Binding a metallo-beta-lactamase domain: problems and solutions

The target is a metallo-beta-lactamase domain-containing protein from Pseudomonadota, possibly just one domain of it. Its site comprises a helical surface, a short strand and the neighbouring loops.

Target sequence: MFRNRIPFVGQADSGRWIQALDVLLKFDATTIVPGHGPLSGEARKDMQQTRDYLVYLRATMGEAARNLEPFEEAYQAADWSRFEKLPLFRVANRMNAYNTYLLMEHESK

Starting minibinder, 92 residues: SANILKSEDVKGFRYYVIYGPDGRPLHVVPRLGSKVILVHDDAEAIERLLAEIRRSDNPAAVFREFLRELARSNLGIDEAELDRVLDADEAQ

Predicted complex (target, then binder):
Amino acid sequence: MFRNRIPFVGQADSGRWIQALDVLLKFDATTIVPGHGPLSGEARKDMQQTRDYLVYLRATMGEAARNLEPFEEAYQAADWSRFEKLPLFRVANRMNAYNTYLLMEHESK
Amino acid sequence: SANILKSEDVKGFRYYVIYGPDGRPLHVVPRLGSKVILVHDDAEAIERLLAEIRRSDNPAAVFREFLRELARSNLGIDEAELDRVLDADEAQ
């Protein structure tokens, strides 16, 4: 889902999600027609924002996981200012970060 | 598995489909220069769309009608806005 808000990442493979967004960003699209909700007239902005968020989650939580830093310390140290004003940040971000930490820990094996 | 981009040319209509890790379709871009991306979580609906595109004498019209039908079932979409977007896209 490419909307102006924090996605629920859940157990998704964010590496694959980023790959799909990179492919879509090669098309010069302006409009997303979704199965649910309104048209997105800023398709590139929405896709880039989702991509940047996923990249940031992987960069910060992945570094912490590789260095064996506890999740809570890494989460508190990370700078969320870029994303904290987006809708759904408060309900979604901590769980997204935790799930990303676990994903990156698994990938490092 | 990785998301996979595939394309197919049907009677001058070249469309692009991104398939998810389960091999089911996720996104359709109707042509390389299109300003429109279909993002739909109903893979069966997209599979039916692709089947209709493949058997049609006018695949572009099939794609446009699919989007109009989607707009009628998706309360968040303004049909007039969709028509304007599609008209602008086809003009280029």
């Amino acid at each position: 889902m490419f909307r102006n808000r924090i996605p629920f990442v859940g157990q998704a493979d964010s590496g694959r999600w980023i790959q799909a967004l990179d492919v879509l960003l090669k098309f010069d699209a302006t409009t997303i027609v979704p199965g649910h909700g309104p048209l997105s007239g800023e398709a590139r902005k929405d896709m880039q924002q989702t991509r940047d968020y996923l990249v940031y989650l992987r960069a910060t939580m992945g570094e912490a996981a590789r260095n064996l830093e506890p999740f809570e310390e890494a989460y508190q140290a990370a700078d969320w200012s870029r994303f904290e004003k987006l809708p759904l940040f408060r309900v979604a971000n901590r769980m997204n970060a935790y799930n990303t930490y676990l994903l990156m820990e698994h990938e490092s094996k | 598995s990785a998301n996979i981009l595939k394309s197919e040319d049907v009677k001058g209509f070249r469309y692009y489909v991104i398939y998810g890790p389960d091999g089911r379709p996720l996104h359709v871009v109707p042509r390389l220069g299109s300003k429109v991306i279909l993002v739909h979580d109903d893979a069966e609906a997209i599979e039916r769309l692709l089947a209709e595109i493949r058997r049609s004498d006018n695949p572009a019209a099939v794609f446009r009608e699919f989007l109009r039908e989607l707009a009628r079932s998706n309360l968040g979409i303004d049909e007039a806005e969709l028509d304007r977007v599609l008209d602008a896209d086809e003009a280029q």

All structures and binding changes here are computed, and none is measured. Each mutant is made from and compared with the reference, the best design so far, which stays in place unless we say otherwise.

1. Problem: Is p.Lys35Trp/p.Ile37Arg an upgrade over the reference for binding? Solution: No, it is a large predicted downgrade. In the reference, binder Lys35 forms a salt bridge with target Asp28, binder Ile37 nestles against target Leu24, Ala29 and Met47, and both make backbone hydrogen bonds along the target's strand. The mutant cannot be placed reliably. A charge among those nonpolar side chains is a plausible cause, though neither swap is tested alone.

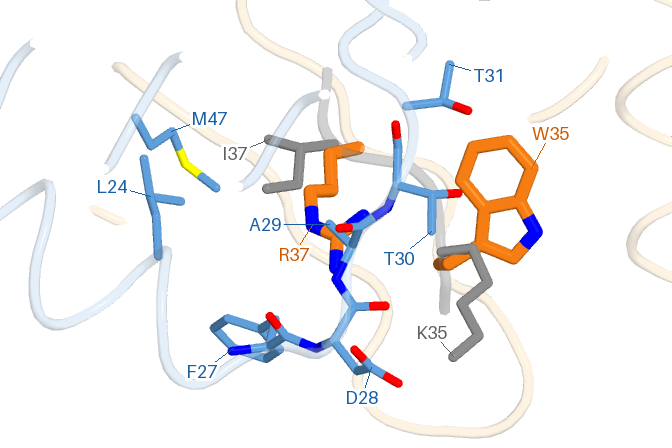
Swaps p.Lys35Trp/p.Ile37Arg laid onto the reference pose, with old side chains gray, new ones orange and target residues, including Leu24, Asp28 and Met47, blue. In every panel, a dashed line is a polar contact in that particular model; some don't hold up in repeat predictions, and the text doesn't count them.

2. Problem: Does p.Asn3Leu leave binding unchanged? Solution: Yes, predicted binding is about the same. Binder Asn3, in a loop, has no steady partner, whereas leucine reaches Gln19 and Ala20 on the target's helix. Added contact need not bring a benefit.

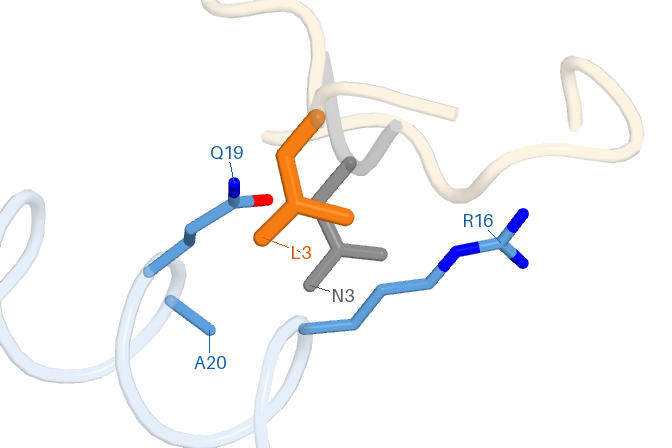
Swap p.Asn3Leu beside target Arg16, Gln19 and Ala20.

3. Problem: Suppose we introduce p.Leu38Pro/p.Leu82Met. What happens to binding? Solution: It is predicted to weaken greatly, and no dependable complex emerges. Binder Leu38, in the strand that pairs with the target, only grazes target Val33, while the binder's helical Leu82 rests against target Val33 and Leu39. Proline may distort the strand, but this pair cannot separate the two effects.

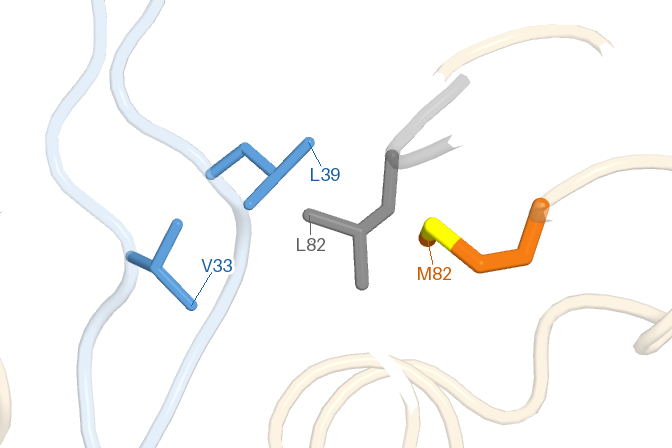
Swap p.Leu82Met laid onto the reference pose near target Val33 and Leu39.

4. Problem: With p.His40Tyr/p.Asn74Ser, does the binder become less sticky? Solution: Yes, it is modelled as less sticky. Both positions lie in binder loops: His40 touches target Gly35, and Asn74 hydrogen-bonds to the backbone of target Pro34, Gly35 and Gly37. Serine may be too short to keep those bonds, although the mutant's placement is uncertain and tyrosine could contribute.

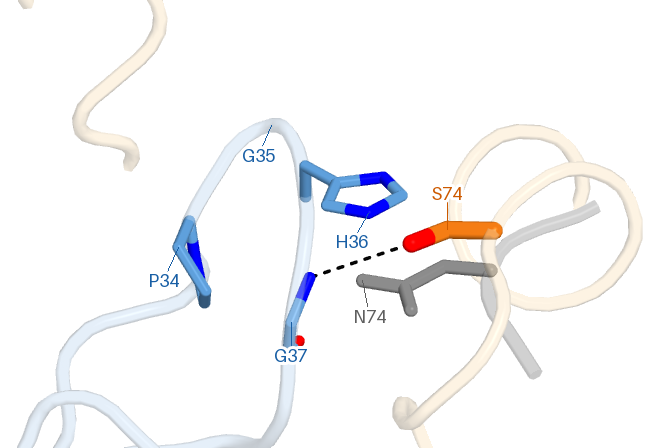
Swap p.Asn74Ser beside target Pro34, Gly35, His36 and Gly37.

5. Problem: Is p.Asn74Ser/p.Val85Ile an upgrade? Solution: No, it is a predicted downgrade, with no trustworthy binding geometry. Binder Val85, in a helix, meets target Thr31 in the reference. Two weakened mutants now share Ser74, which suggests that asparagine's hydrogen bonds to the target loop matter, though each carries a second swap.

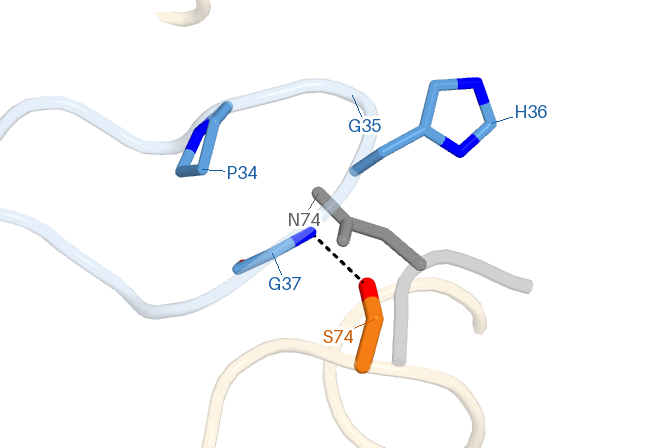
Swap p.Asn74Ser with target residues Pro34 through Gly37.

6. Problem: Does p.Tyr16Trp/p.Leu32His leave binding unchanged? Solution: Yes, computed binding hardly moves. Binder Tyr16, in a strand, and Leu32, in a loop, both lean on target Phe27. Tryptophan keeps that contact and histidine lets go. Either the leucine contact is dispensable or the larger ring compensates for it.

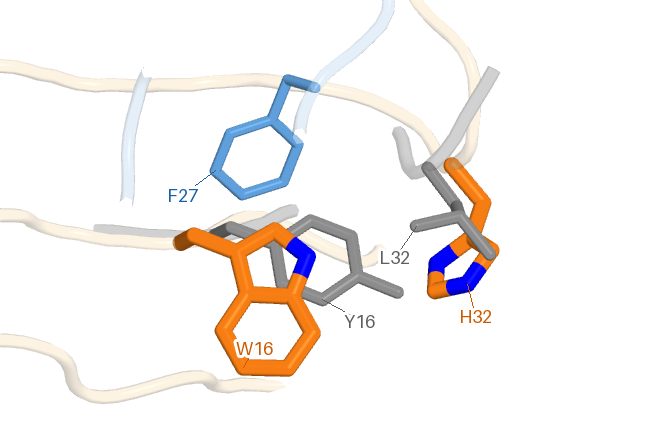
Swaps p.Tyr16Trp/p.Leu32His around target Phe27.

7. Problem: Suppose p.Leu38Pro comes alone. What happens to binding? Solution: It is expected to weaken sharply, so this swap needs no help from Met82. The binder can no longer be placed with confidence. Since Leu38 only brushes target Val33, the backbone is the likely explanation: proline lacks an amide hydrogen and fits strands poorly, and both neighbouring residues hydrogen-bond to the target.

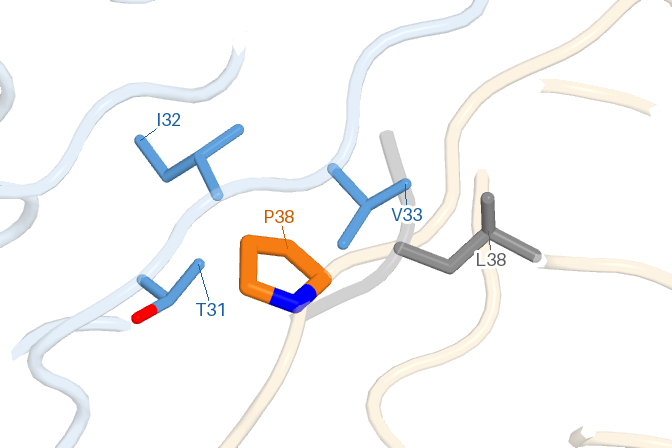
Swap p.Leu38Pro laid onto the reference pose near target Thr31, Ile32 and Val33.

8. Problem: Does p.Ser1Gly/p.Leu67Ala make the binder less sticky? Solution: Yes, predicted stickiness falls, and the pose becomes uncertain. The binder's terminal Ser1 scarcely reaches target Arg16, while its helical Leu67 presses against target Val33. Shrinking leucine to alanine plausibly removes hydrophobic support there, but that swap is not isolated.

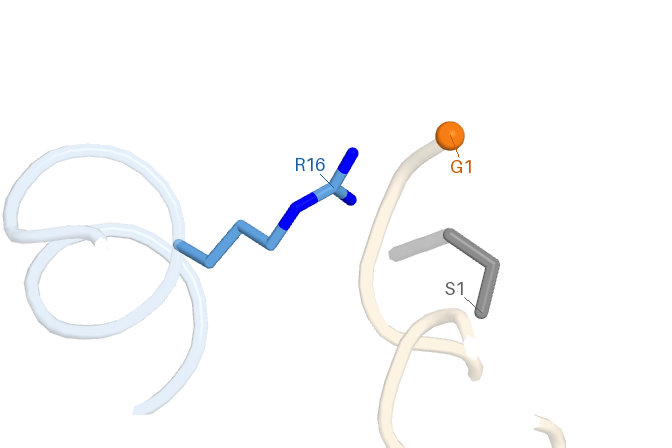
Swap p.Ser1Gly near target Arg16.

9. Problem: Is p.Lys35Arg/p.Asp41Ser an upgrade? Solution: Yes, it is a predicted upgrade, and both loop swaps enter the new reference. Binder Arg35 keeps the backbone hydrogen bonds with target Thr30 and Thr31 but lacks lysine's salt bridge to target Asp28. Binder Ser41 gives up aspartate's hydrogen bond to target His36. Elsewhere, binder Leu5 gains contact with target Phe27, and binder Ile18 with target Ala20. Better seating on the helix may outweigh the polar losses, though we cannot credit either swap alone.

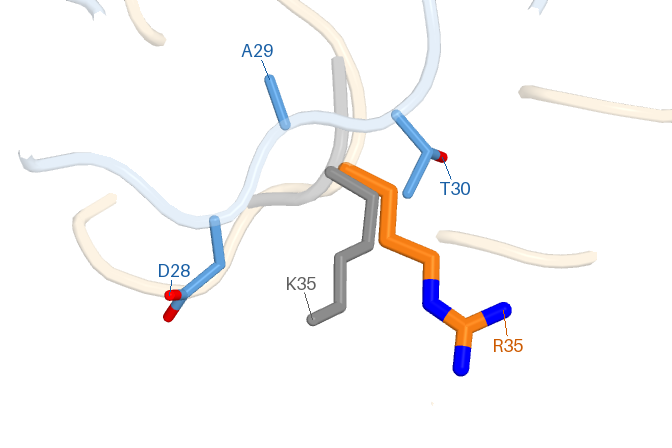
Swap p.Lys35Arg beside target Asp28, Ala29 and Thr30.

10. Problem: Does p.Tyr19Trp/p.Glu81Arg leave binding unchanged? Solution: Yes, it is essentially unchanged in the prediction. On a binder strand, Trp19 reaches target Arg16, where tyrosine has no steady partner. On a binder helix, Arg81 touches target Leu39 as glutamate does. Binder Asn3 and Pro21 gain contacts while binder Ile4 and Leu5 lose some, so the changes may cancel.

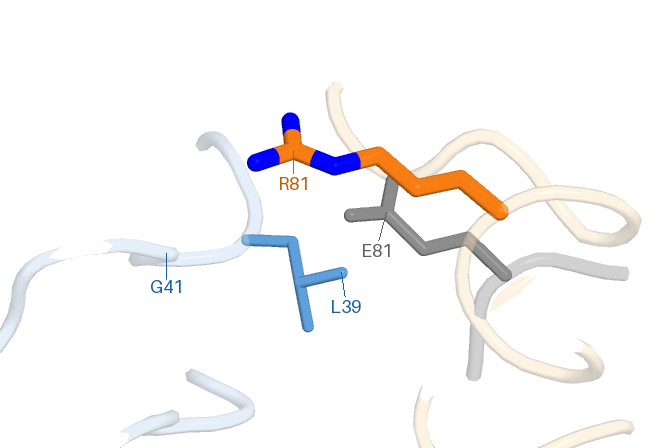
Swap p.Glu81Arg near target Leu39 and Gly41.

11. Problem: Suppose we introduce p.Pro30Arg. What happens to binding? Solution: It is predicted to weaken. Neither residue at this binder loop position holds on to the target, but the surroundings shift. Binder Ile18, Arg31 and Val36 gain contacts, yet Ile18 leaves target Ala20, binder Leu32 leaves target Phe27, and binder Arg35 loses its backbone bond to target Thr30. Proline here may keep the loop in a useful shape.

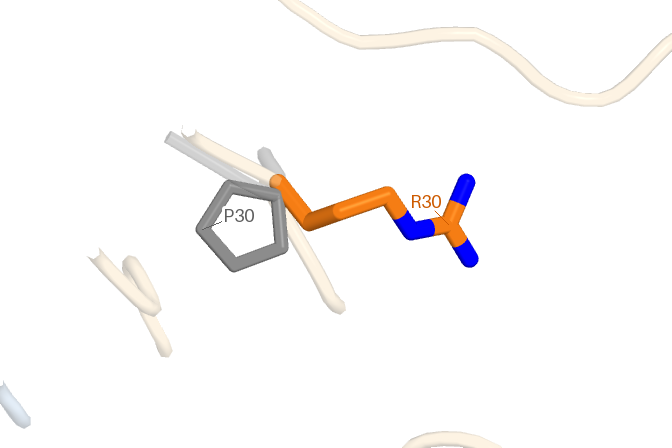
Swap p.Pro30Arg, with no target residue close enough to draw.

12. Problem: With p.Ile4Val, does the binder become less sticky? Solution: Yes, modelled binding drops. Binder Ile4, in a loop, lies against target Gln19 and Ala20, whereas valine makes no lasting contact. Binder Ile18 also parts from target Ala20, and binder Leu32 from target Phe27. Isoleucine's extra carbon apparently helps seat this side of the binder.

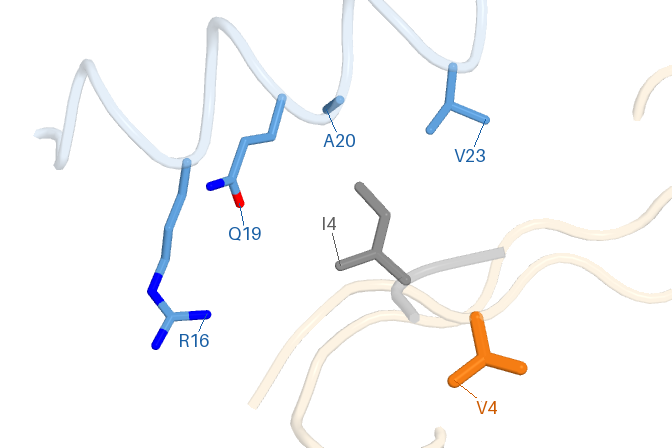
Swap p.Ile4Val beside target Gln19, Ala20 and Val23.

13. Problem: Is p.Tyr19Leu/p.Val36Trp an upgrade? Solution: No, it is a steep predicted downgrade, without a reliable complex. Binder Tyr19 has no steady target partner, and binder Val36, in the pairing strand, only skims target Ala29, Thr31 and Val33. Tryptophan may crowd that junction, although Leu19 could share the blame.

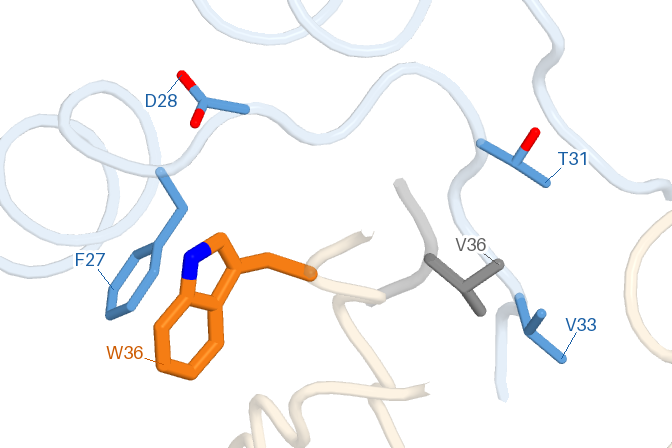
Swap p.Val36Trp laid onto the reference pose near target Phe27, Thr31 and Val33.

14. Problem: Does p.Val36Gln leave binding unchanged? Solution: No, predicted binding goes far down, and the binder's position becomes doubtful. Valine's light target contacts do not explain so large a loss. Glutamine and tryptophan are both larger and lack valine's beta branching, so a compact, strand-favoring residue may be needed to support the binder's own structure.

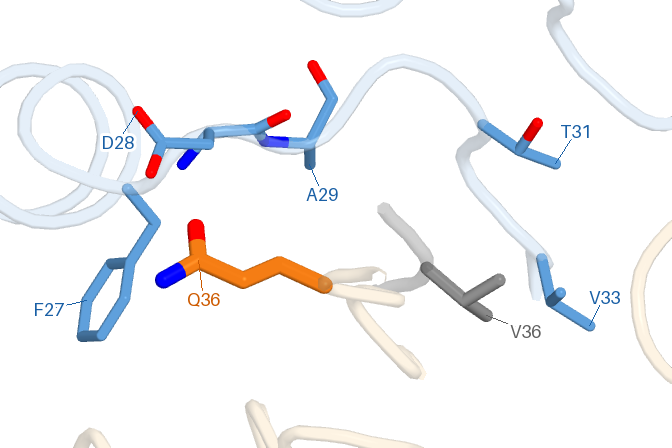
Swap p.Val36Gln laid onto the reference pose near target Ala29, Thr31 and Val33.

15. Problem: Suppose the binder carries p.Ile4Phe. What happens to binding? Solution: It is expected to weaken greatly. Isoleucine fits against target Gln19 and Ala20, but with phenylalanine no convincing arrangement appears. Together with the valine mutant, this suggests a narrow preference for size and shape at binder position 4.

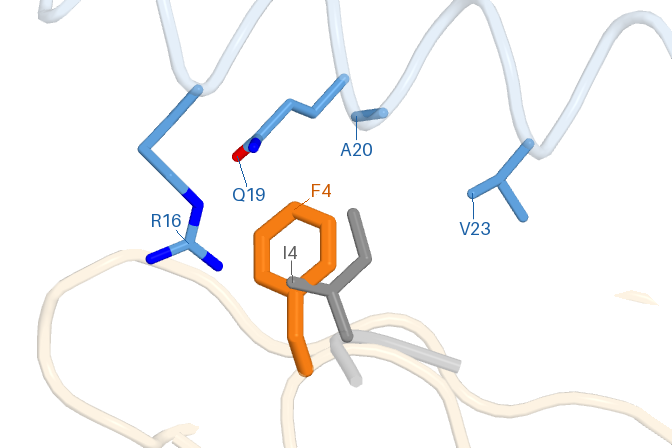
Swap p.Ile4Phe laid onto the reference pose near target Gln19, Ala20 and Val23.

16. Problem: Does p.Tyr16Met make the binder less sticky? Solution: Yes, far less sticky by prediction. Binder Tyr16 rests against target Phe27, and the methionine mutant cannot be positioned securely. Tryptophan keeps this contact in mutant 6, so the position seems to call for an aromatic ring, which a flexible nonpolar chain cannot replace.

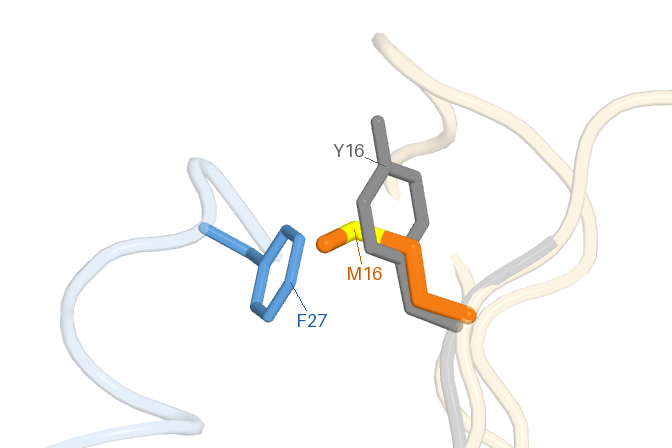
Swap p.Tyr16Met beside target Phe27.

17. Problem: Is p.Ile37Ser/p.Val85Thr an upgrade? Solution: No, it is a large computed downgrade, with the pose unresolved. In the reference, binder Ile37 covers target Leu24 and Ala29, and binder Val85 meets target Thr31. Serine, like arginine earlier, probably suits the nonpolar patch poorly, though both swaps at position 37 come with a companion.

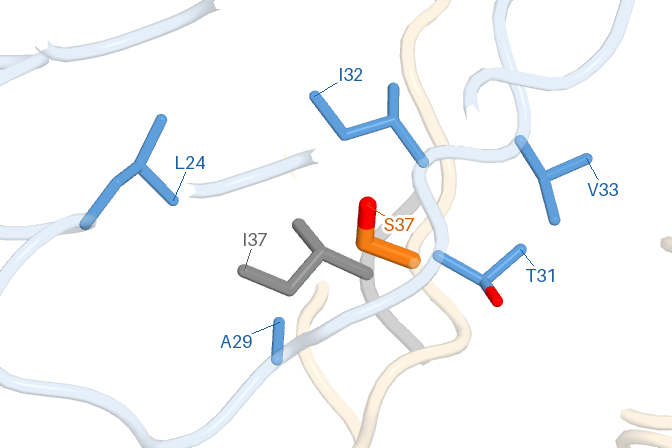
Swap p.Ile37Ser laid onto the reference pose near target Leu24, Ala29 and Ile32.

18. Problem: Does p.Val39Thr leave binding unchanged? Solution: No, predicted binding goes up, and this mutant becomes the reference. Binder Thr39, in the pairing strand, loses valine's contact with target Ile32 but keeps the backbone bonds to target Val33 and Gly35. Binder Pro21 trades target Arg16 for Ala12, Asp13 and Trp17, while binder Leu5 leaves target Phe27. Threonine's beta branching probably preserves the strand, but the local contacts do not explain the gain.

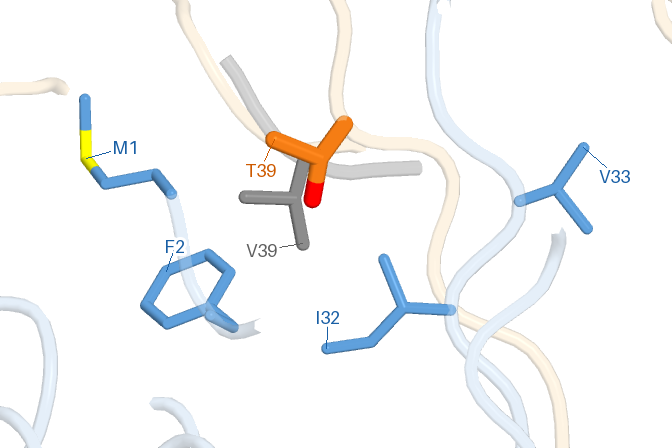
Swap p.Val39Thr near target Met1, Phe2, Ile32 and Val33.

The best design carries p.Lys35Arg/p.Val39Thr/p.Asp41Ser. It is predicted to bind far better than the start, with a confidently modelled interface.

Final sequence: SANILKSEDVKGFRYYVIYGPDGRPLHVVPRLGSRVILTHSDAEAIERLLAEIRRSDNPAAVFREFLRELARSNLGIDEAELDRVLDADEAQ

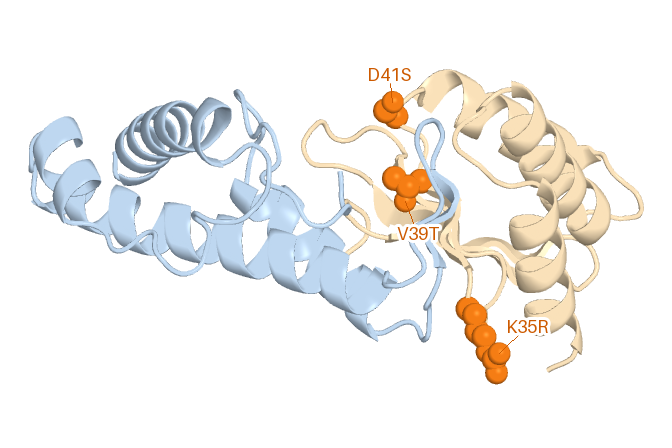
The whole final complex, with the target pale blue, the binder pale orange and side chains that differ from the start as orange spheres.

What does this target want from a binder? The predictions favor backbone pairing from binder positions 35, 37 and 39 to target Thr30, Thr31, Val33 and Gly35. Along that binder stretch they prefer compact valine at 36, nonpolar isoleucine at 37 and threonine at 39, with Arg35 and Ser41 favored as a pair.

Against the target's helical side, they favor isoleucine at binder position 4 and an aromatic ring at 16 facing target Phe27. On the other side, they appear to favor binder Asn74 bonding to the target's loop backbone and binder Leu67 covering target Val33, though that evidence comes from paired swaps.

The predictions argue against proline at binder position 38, replacing Pro30 with arginine, resizing Ile4, enlarging Val36, removing the ring at 16 and, probably, putting a polar or charged side chain at 37.